# A minibinder against a Roadblock/LAMTOR2 domain

The target was a Roadblock/LAMTOR2 domain-containing protein from Chloracidobacterium.

Target sequence: MTFLELLEGILARVEGSVGIAIMGLDGLAIEQAQVPSKMELGERVALIATSHATLLRNTMRMSSDTGVGALSELTLMSDEFLLVVRLIGREYFIILALSPGGNLGRARFELRKAHLLLEREFV

Starting binder: MTLVEALKEMDIKKIILRDSEDLGEYSIVFIFKDGTKLELDFDDAESMYAFARNFPDVPSEVIN

Backbone model:
Amino acid sequence: MTFLELLEGILARVEGSVGIAIMGLDGLAIEQAQVPSKMELGERVALIATSHATLLRNTMRMSSDTGVGALSELTLMSDEFLLVVRLIGREYFIILALSPGGNLGRARFELRKAHLLLEREFV
Amino acid sequence: MTLVEALKEMDIKKIILRDSEDLGEYSIVFIFKDGTKLELDFDDAESMYAFARNFPDVPSEVIN
């Protein structure tokens, strides 16, 4: 199973999905996929995700060094989109964007499952 | 800039701490004055409360 097949499967199984990526903390995507009919929303979410990549990177470094604890996931909820980010190991994350009515519970489940699969690839 | 520093620059209306040992759910939800919400999920209660202590002046509520 390729990374692309994994990501496209998640998009298909999560109602309201817009786009998904596996990214390094350097801000570079290892793989990505998006729902073609929602490309405009996906572009706006990508801009927001890029602006938050530095914050996520700093959070990951601080949680291991400062005793803040093990942050595993974060969710941003606004009127225009939902954004779920799951940390994979120490250097990667998977990010899934949903439209505002999207199935957040299924999204979190799918990202947890993907985390377990990807953990073997990156650790 | 740390996550704590970034959050302190935002207009936080309140925070909600979910402390559910039965479900294994430990999260902090930041509710901002513009209606945006940010949920941070932690692996354990100790980590959640340690993070929350950075915001002593923000109204807070603990739920299960």
């Amino acid at each position: 199973m390729t990374f692309l097949e994994l990501l496209e499967g998640i998009l298909a199984r999560v109602e309201g999905s817009v786009g998904i990526a596996i990214m390094g903390l350097d801000g570079l995507a290892i793989e990505q996929a998006q729902v073609p009919s929602k490309m405009e929303l996906g572009e706006r979410v990508a801009l927001i995700a890029t602006s938050h990549a530095t914050l996520l990177r700093n959070t990951m470094r601080m949680s291991s060094d400062t005793g803040v604890g093990a942050l595993s996931e974060l969710t941003l909820m606004s009127d225009e989109f939902l954004l779920v980010v799951r940390l994979i190991g120490r250097e990667y994350f998977i990010i899934l964007a949903l439209s505002p009515g999207g199935n957040l519970g299924r999204a979190r489940f799918e990202l947890r499952k993907a985390h377990l699969l990807l953990e073997r690839e990156f650790v | 800039m740390t996550l704590v520093e970034a959050l302190k620059e935002m207009d936080i209306k309140k925070i909600i701490l979910r402390d559910s040992e039965d479900l294994g759910e430990y999260s902090i939800v930041f509710i901002f004055k513009d209606g945006t919400k940010l949920e941070l999920d932690f692996d354990d209660a100790e980590s959640m409360y340690a993070f929350a202590r950075n915001f002593p002046d923000v109204p807070s509520e603990v739920i299960n």

Every binding outcome here was computed from structures that were themselves predicted, and nothing was measured.

## The binder's third strand and its surroundings

The first variant combined F32M with D41P, and its predicted affinity was lower than that of the starting design, which remained the incumbent. Binder F32, in the second strand, had no lasting contact with the target. Binder D41, in the third, formed backbone hydrogen bonds with target S72 and E73 and a salt bridge with target R108. The variant could not be placed reliably on the target. Proline lacks both an amide hydrogen and a charge, so it probably disturbed strand pairing and ion pairing together, although F32M may have contributed.

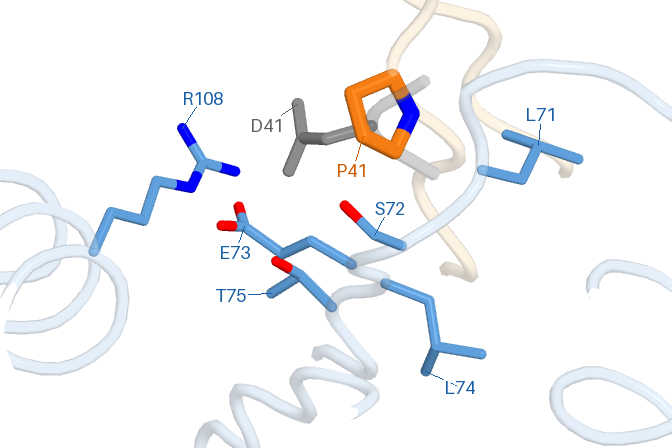
Binder D41P is shown with target S72, E73 and R108, with the old side chain gray, the new one orange and target residues blue. Here and below, any dashes link polar atoms that lie close in one sampled model; the text counts only contacts that most of the models share.

I15L together with F42W brought a predicted gain, and both replacements were carried forward in a new incumbent. Binder position 15, in the first strand, made no consistent target contact with either side chain. At position 42, in the third strand, tryptophan rested against target L71 as phenylalanine had. The larger ring may have covered that leucine more fully, but this variant alone could not apportion the credit.

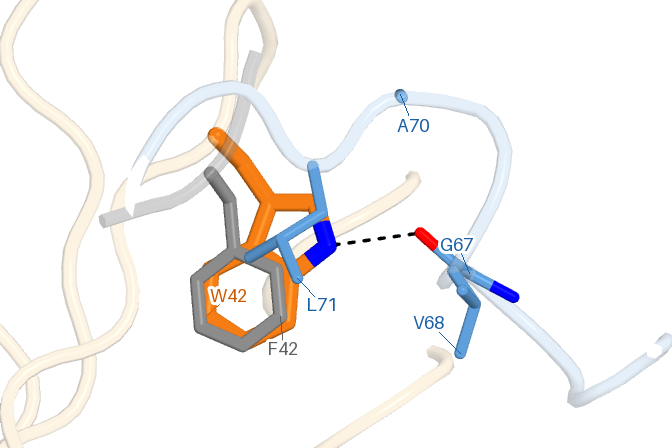
Binder F42W is shown beside target G67, V68, A70 and L71.

The pair L40N and D41Y underperformed the incumbent in silico and was dropped. Binder L40 had lain against target L71 and L74, while D41 paired with the target strand and attracted R108. No dependable binding arrangement emerged afterwards. A polar amide suits a leucine patch poorly and tyrosine cannot supply a salt bridge, so either replacement could have been responsible.

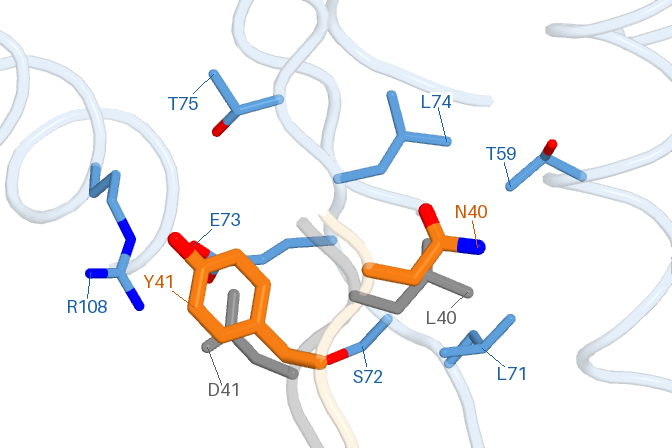
Binder L40N and D41Y appear with target L71, S72, E73, L74 and R108.

S47N, in the binder's second helix, was predicted to diminish binding and was not kept. Serine had only grazed target A70, whereas asparagine formed a hydrogen bond to the backbone of target G69. Meanwhile, binder D43 lost its backbone bond with target A70. The larger side chain may have shifted the neighbouring loop, and a new hydrogen bond need not repay the cost of shedding water.

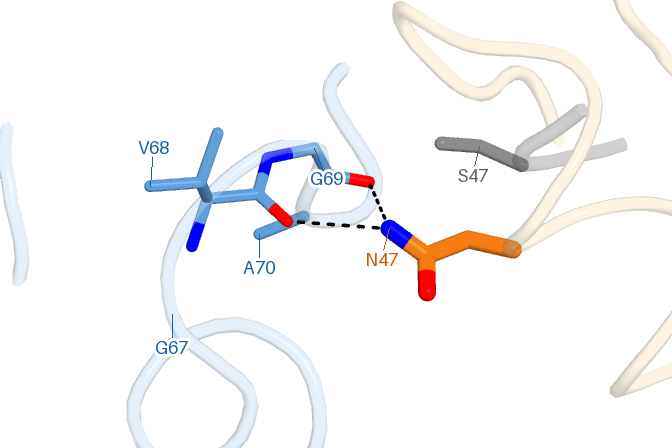
Binder S47N is drawn next to target G67, V68, G69 and A70.

Combining E39T with F51W produced a large predicted loss, leaving the incumbent in place. Binder E39, in the third strand, had shared backbone hydrogen bonding with target T75 and a salt bridge with R108. Binder F51, in the second helix, had touched target V68. The new complex was too uncertain to interpret. Threonine gave up the charge and tryptophan may have crowded its site, but their effects were not separated.

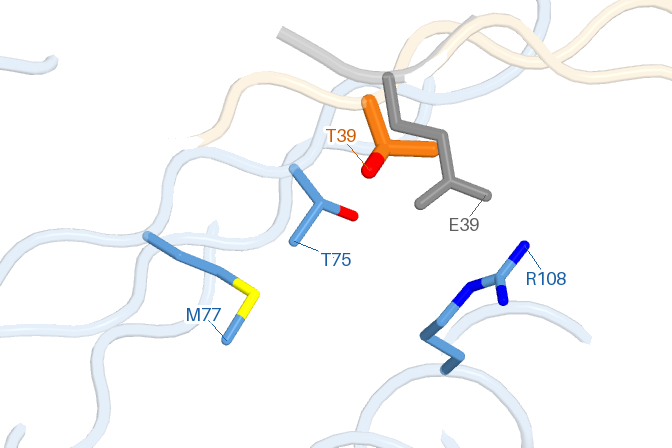
Binder E39T is shown with target T75, M77 and R108.

With the reversion W42F, predicted affinity was lower, so tryptophan stayed. Because binder L15 was retained, this variant isolated position 42 and showed that tryptophan itself was predicted to be advantageous. Both rings met target L71, so the contact partner did not explain the difference, though broader nonpolar coverage remained a plausible reason.

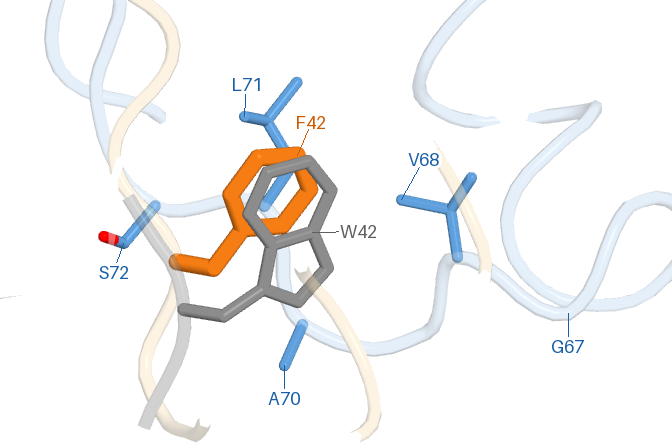
Binder W42F appears beside target V68, A70, L71 and S72.

L38N was predicted to be severely damaging and was discarded. In the incumbent, this third-strand leucine nestled against target L74 and L76, but with asparagine the binder found no convincing placement. The two side chains have similar branching, which suggested that this patch needed leucine's nonpolar surface. Burying an amide among leucines would deprive it of water without offering side-chain hydrogen bonds in return.

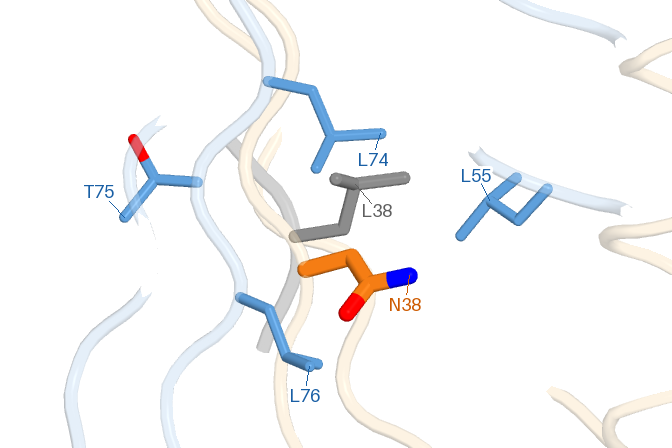
Binder L38N is drawn with target L55, L74, T75 and L76.

## The binder's first helix

A variant carrying L3N and D44M underperformed in silico, and neither replacement was retained. Binder L3 had leaned on L55 in a target helix. Asparagine instead hydrogen-bonded to the backbone of target N58 and T59 and lay against those residues and M62. Binder loop position 44 lost its faint contact with target A70. Elsewhere, binder L40 reached target T59, and D43 lost its backbone bond to target A70. The polar contacts may have been a poor exchange for leucine packing, although D44M could also have been the cause.

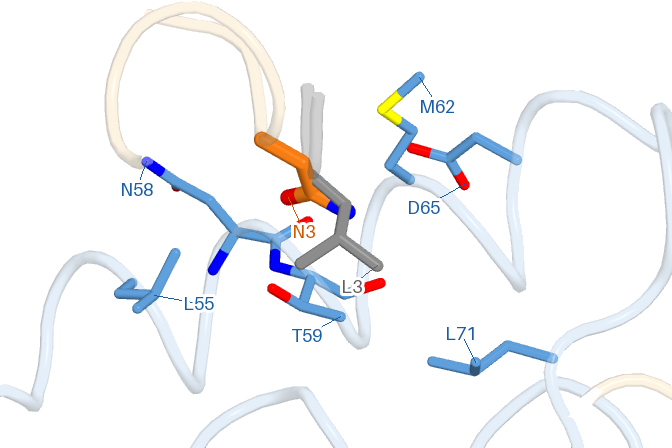
Binder L3N is shown with target L55, N58, T59 and M62.

At the adjacent binder position, V4N gave a predicted loss and was set aside. Neither valine nor asparagine engaged the target consistently, so the contacts offered no explanation. Asparagine is a poor helix former and may have unsettled the binder's own fold.

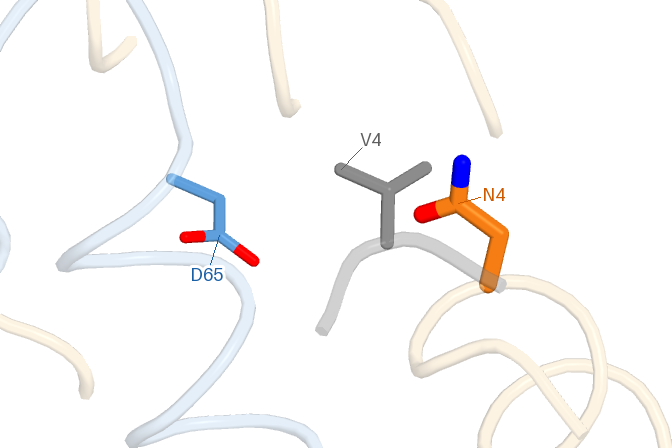
Binder V4N appears with target D65.

## The third strand and the adjoining loop

E39W was predicted to diminish binding, and the incumbent stood. The backbone bond to target T75 survived, and tryptophan lay against target M77 and R108, while binder W42 gained a hydrogen bond to the backbone of target V68. However, position 39 no longer formed a salt bridge with R108. Aromatic contact with the arginine apparently did not make up for the missing negative charge.

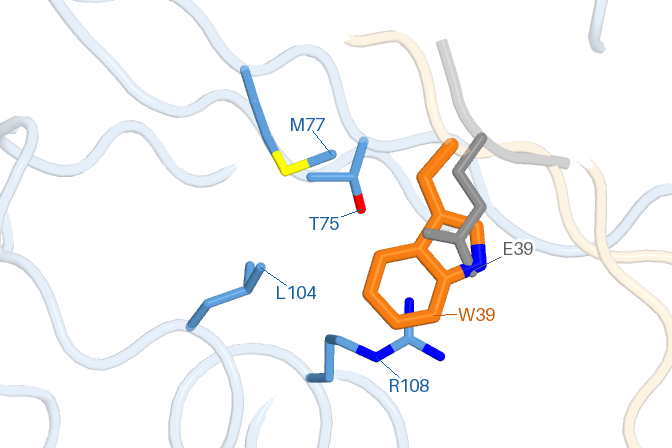
Binder E39W is drawn among target T75, M77, L104 and R108.

For L40Q, predicted affinity was far lower, so leucine was kept. Binder L40 had fitted against target L71 and L74, whereas the glutamine variant yielded no trustworthy complex. As a single replacement, it supported what the earlier variant containing L40N could only suggest: this leucine patch probably accommodated polar amides poorly.

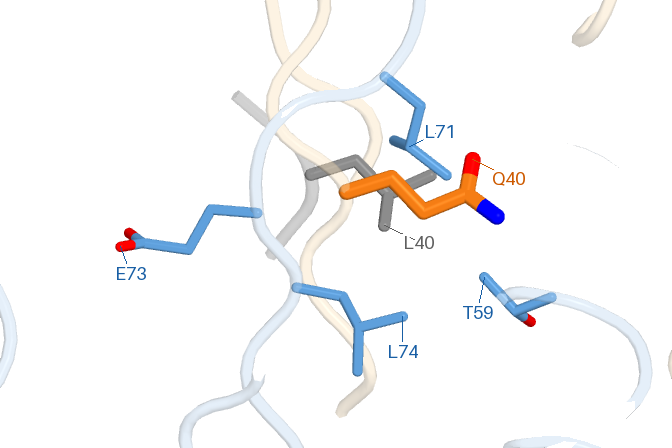
Binder L40Q is shown with target T59, L71, E73 and L74.

D43E, in the binder loop after the third strand, was predicted to boost binding greatly and entered the incumbent. Aspartate had made a backbone hydrogen bond with target A70, yet glutamate merely brushed A70 and S72. New contacts appeared farther away: binder T2 met target M62, the L3 backbone hydrogen-bonded to target T59, and binder T36 touched target S78. The local contacts did not explain the gain. One possibility was that the longer side chain changed the loop's preferred shape and let the whole binder settle differently.

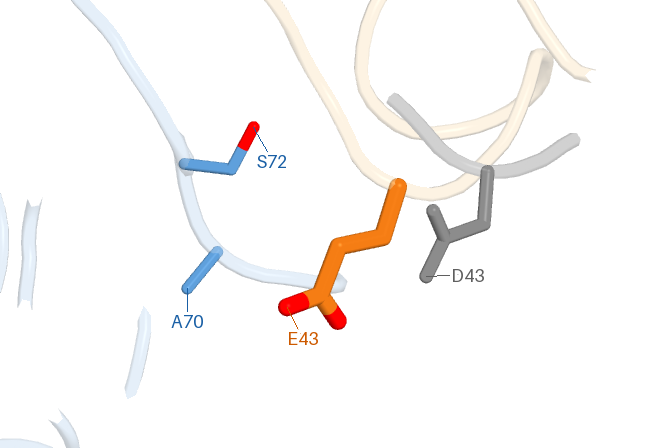
Binder D43E appears beside target A70 and S72.

L38W with W42V underperformed the new incumbent by a wide margin in silico and was rejected. Binder L38 had contacted target L74 and L76, and W42 had covered target L71. After the replacements, the binder's position was unresolved. Both sites stayed hydrophobic, so size and shape probably mattered. Tryptophan may have overfilled one site, valine may have underfilled the other, or both.

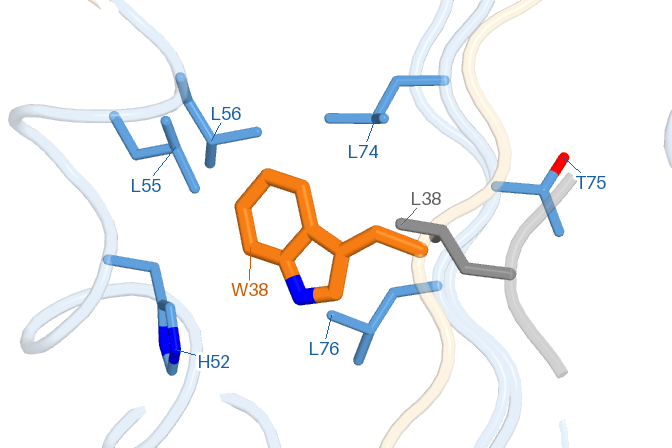
Binder L38W is drawn with target H52, L55, L56, L74 and L76.

The charge reversal E43K was predicted to be tolerated, with essentially no change, and glutamate remained in the incumbent. Where glutamate had skimmed target A70 and S72, lysine lay more closely against them and restored the backbone bond to A70. Neither the sign of the charge nor that bond therefore seemed decisive. Both side chains are longer than aspartate, which may have been the relevant property.

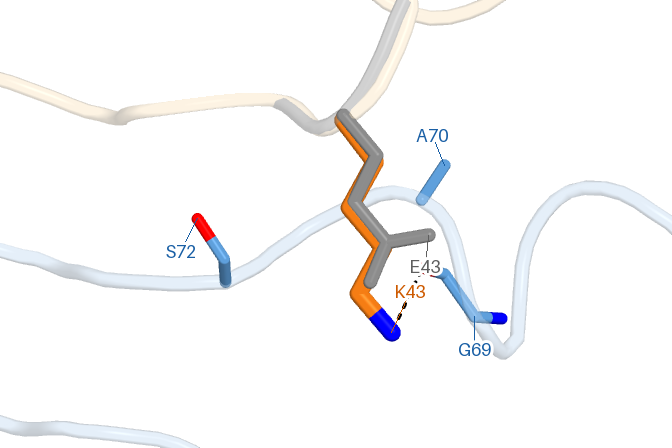
Binder E43K is shown next to target G69, A70 and S72.

## Helix and strand contacts together

L3Q paired with D41K led to a large predicted loss and was not adopted. Binder L3 had touched target T59 and bonded to it through the backbone. Glutamine hydrogen-bonded to the backbone of target N58 and contacted N58, T59 and M62. Binder K41 preserved strand pairing with target S72 and E73 and removed the like-charge encounter with E73, but it lost a further bond to S72 and exchanged the salt bridge for a positive charge near target R108 and R112. Binder L7 and M10 also reached target L55, and T36 moved from target S78 to L76. Repulsion by the arginines was a likely cause, though it was not isolated from L3Q.

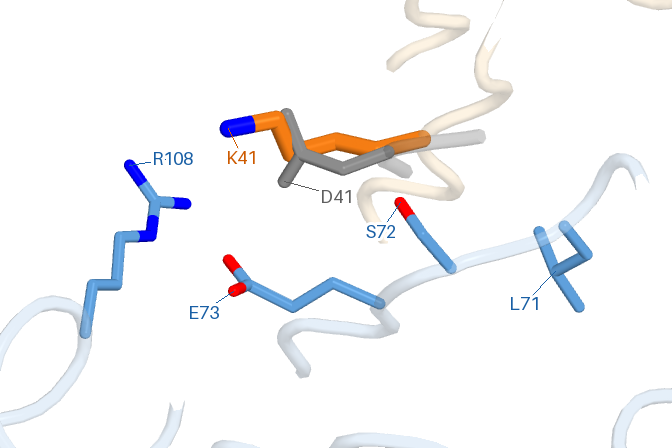
Binder D41K appears with target L71, S72, E73 and R108.

Together, L3F and L40Y were predicted to be highly damaging, and the incumbent was unchanged. Binder L3 had engaged target T59, and L40 had sat against target L71 and L74, but the aromatic variant had no reliable binding geometry. The rings may have been too bulky, or the tyrosine hydroxyl ill suited to a leucine patch. Neither replacement could be blamed alone.

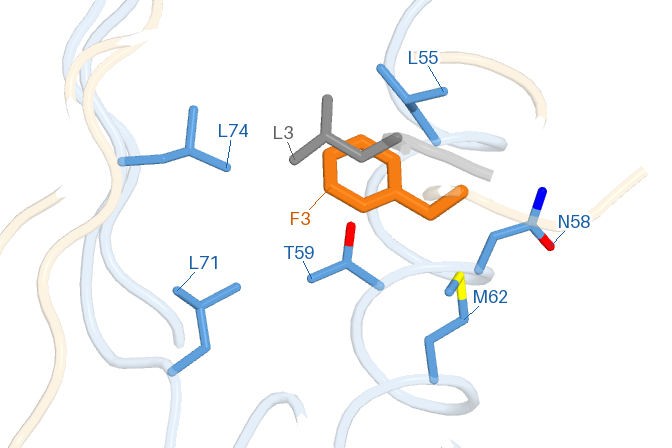
Binder L3F is drawn with target L55, N58, T59 and M62.

## What the target wanted from a binder

The best design carried I15L, F42W and D43E. It far outperformed the starting binder in silico, and its interface was predicted with confidence.

Final binder: MTLVEALKEMDIKKLILRDSEDLGEYSIVFIFKDGTKLELDWEDAESMYAFARNFPDVPSEVIN

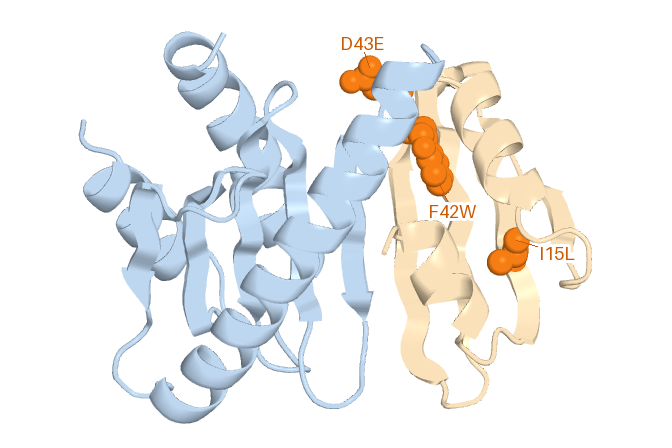
The whole final complex is shown with the target pale blue, the binder pale orange and the side chains that differ from the start as orange spheres.

The predictions favored a binder strand whose backbone, at K37, E39 and D41, paired with the target strand running from S72 to M77. Along it, nonpolar and acidic side chains alternated. Leucines at binder positions 38 and 40 and tryptophan at 42 covered target L71, L74 and L76, while E39 and D41 formed salt bridges with target R108. At the margins, the predictions favored glutamate or lysine over aspartate at binder position 43, and the retention of L3 against the target helix, although L3 was only ever replaced alongside another residue.

Single replacements argued against polar amides at binder positions 38 and 40, tryptophan in place of E39, phenylalanine in place of W42, and asparagine at 4 or 47. Paired replacements argued more tentatively against bulky aromatics at 38 or 40, a small residue at 42, and proline, tyrosine or a positive charge at 41.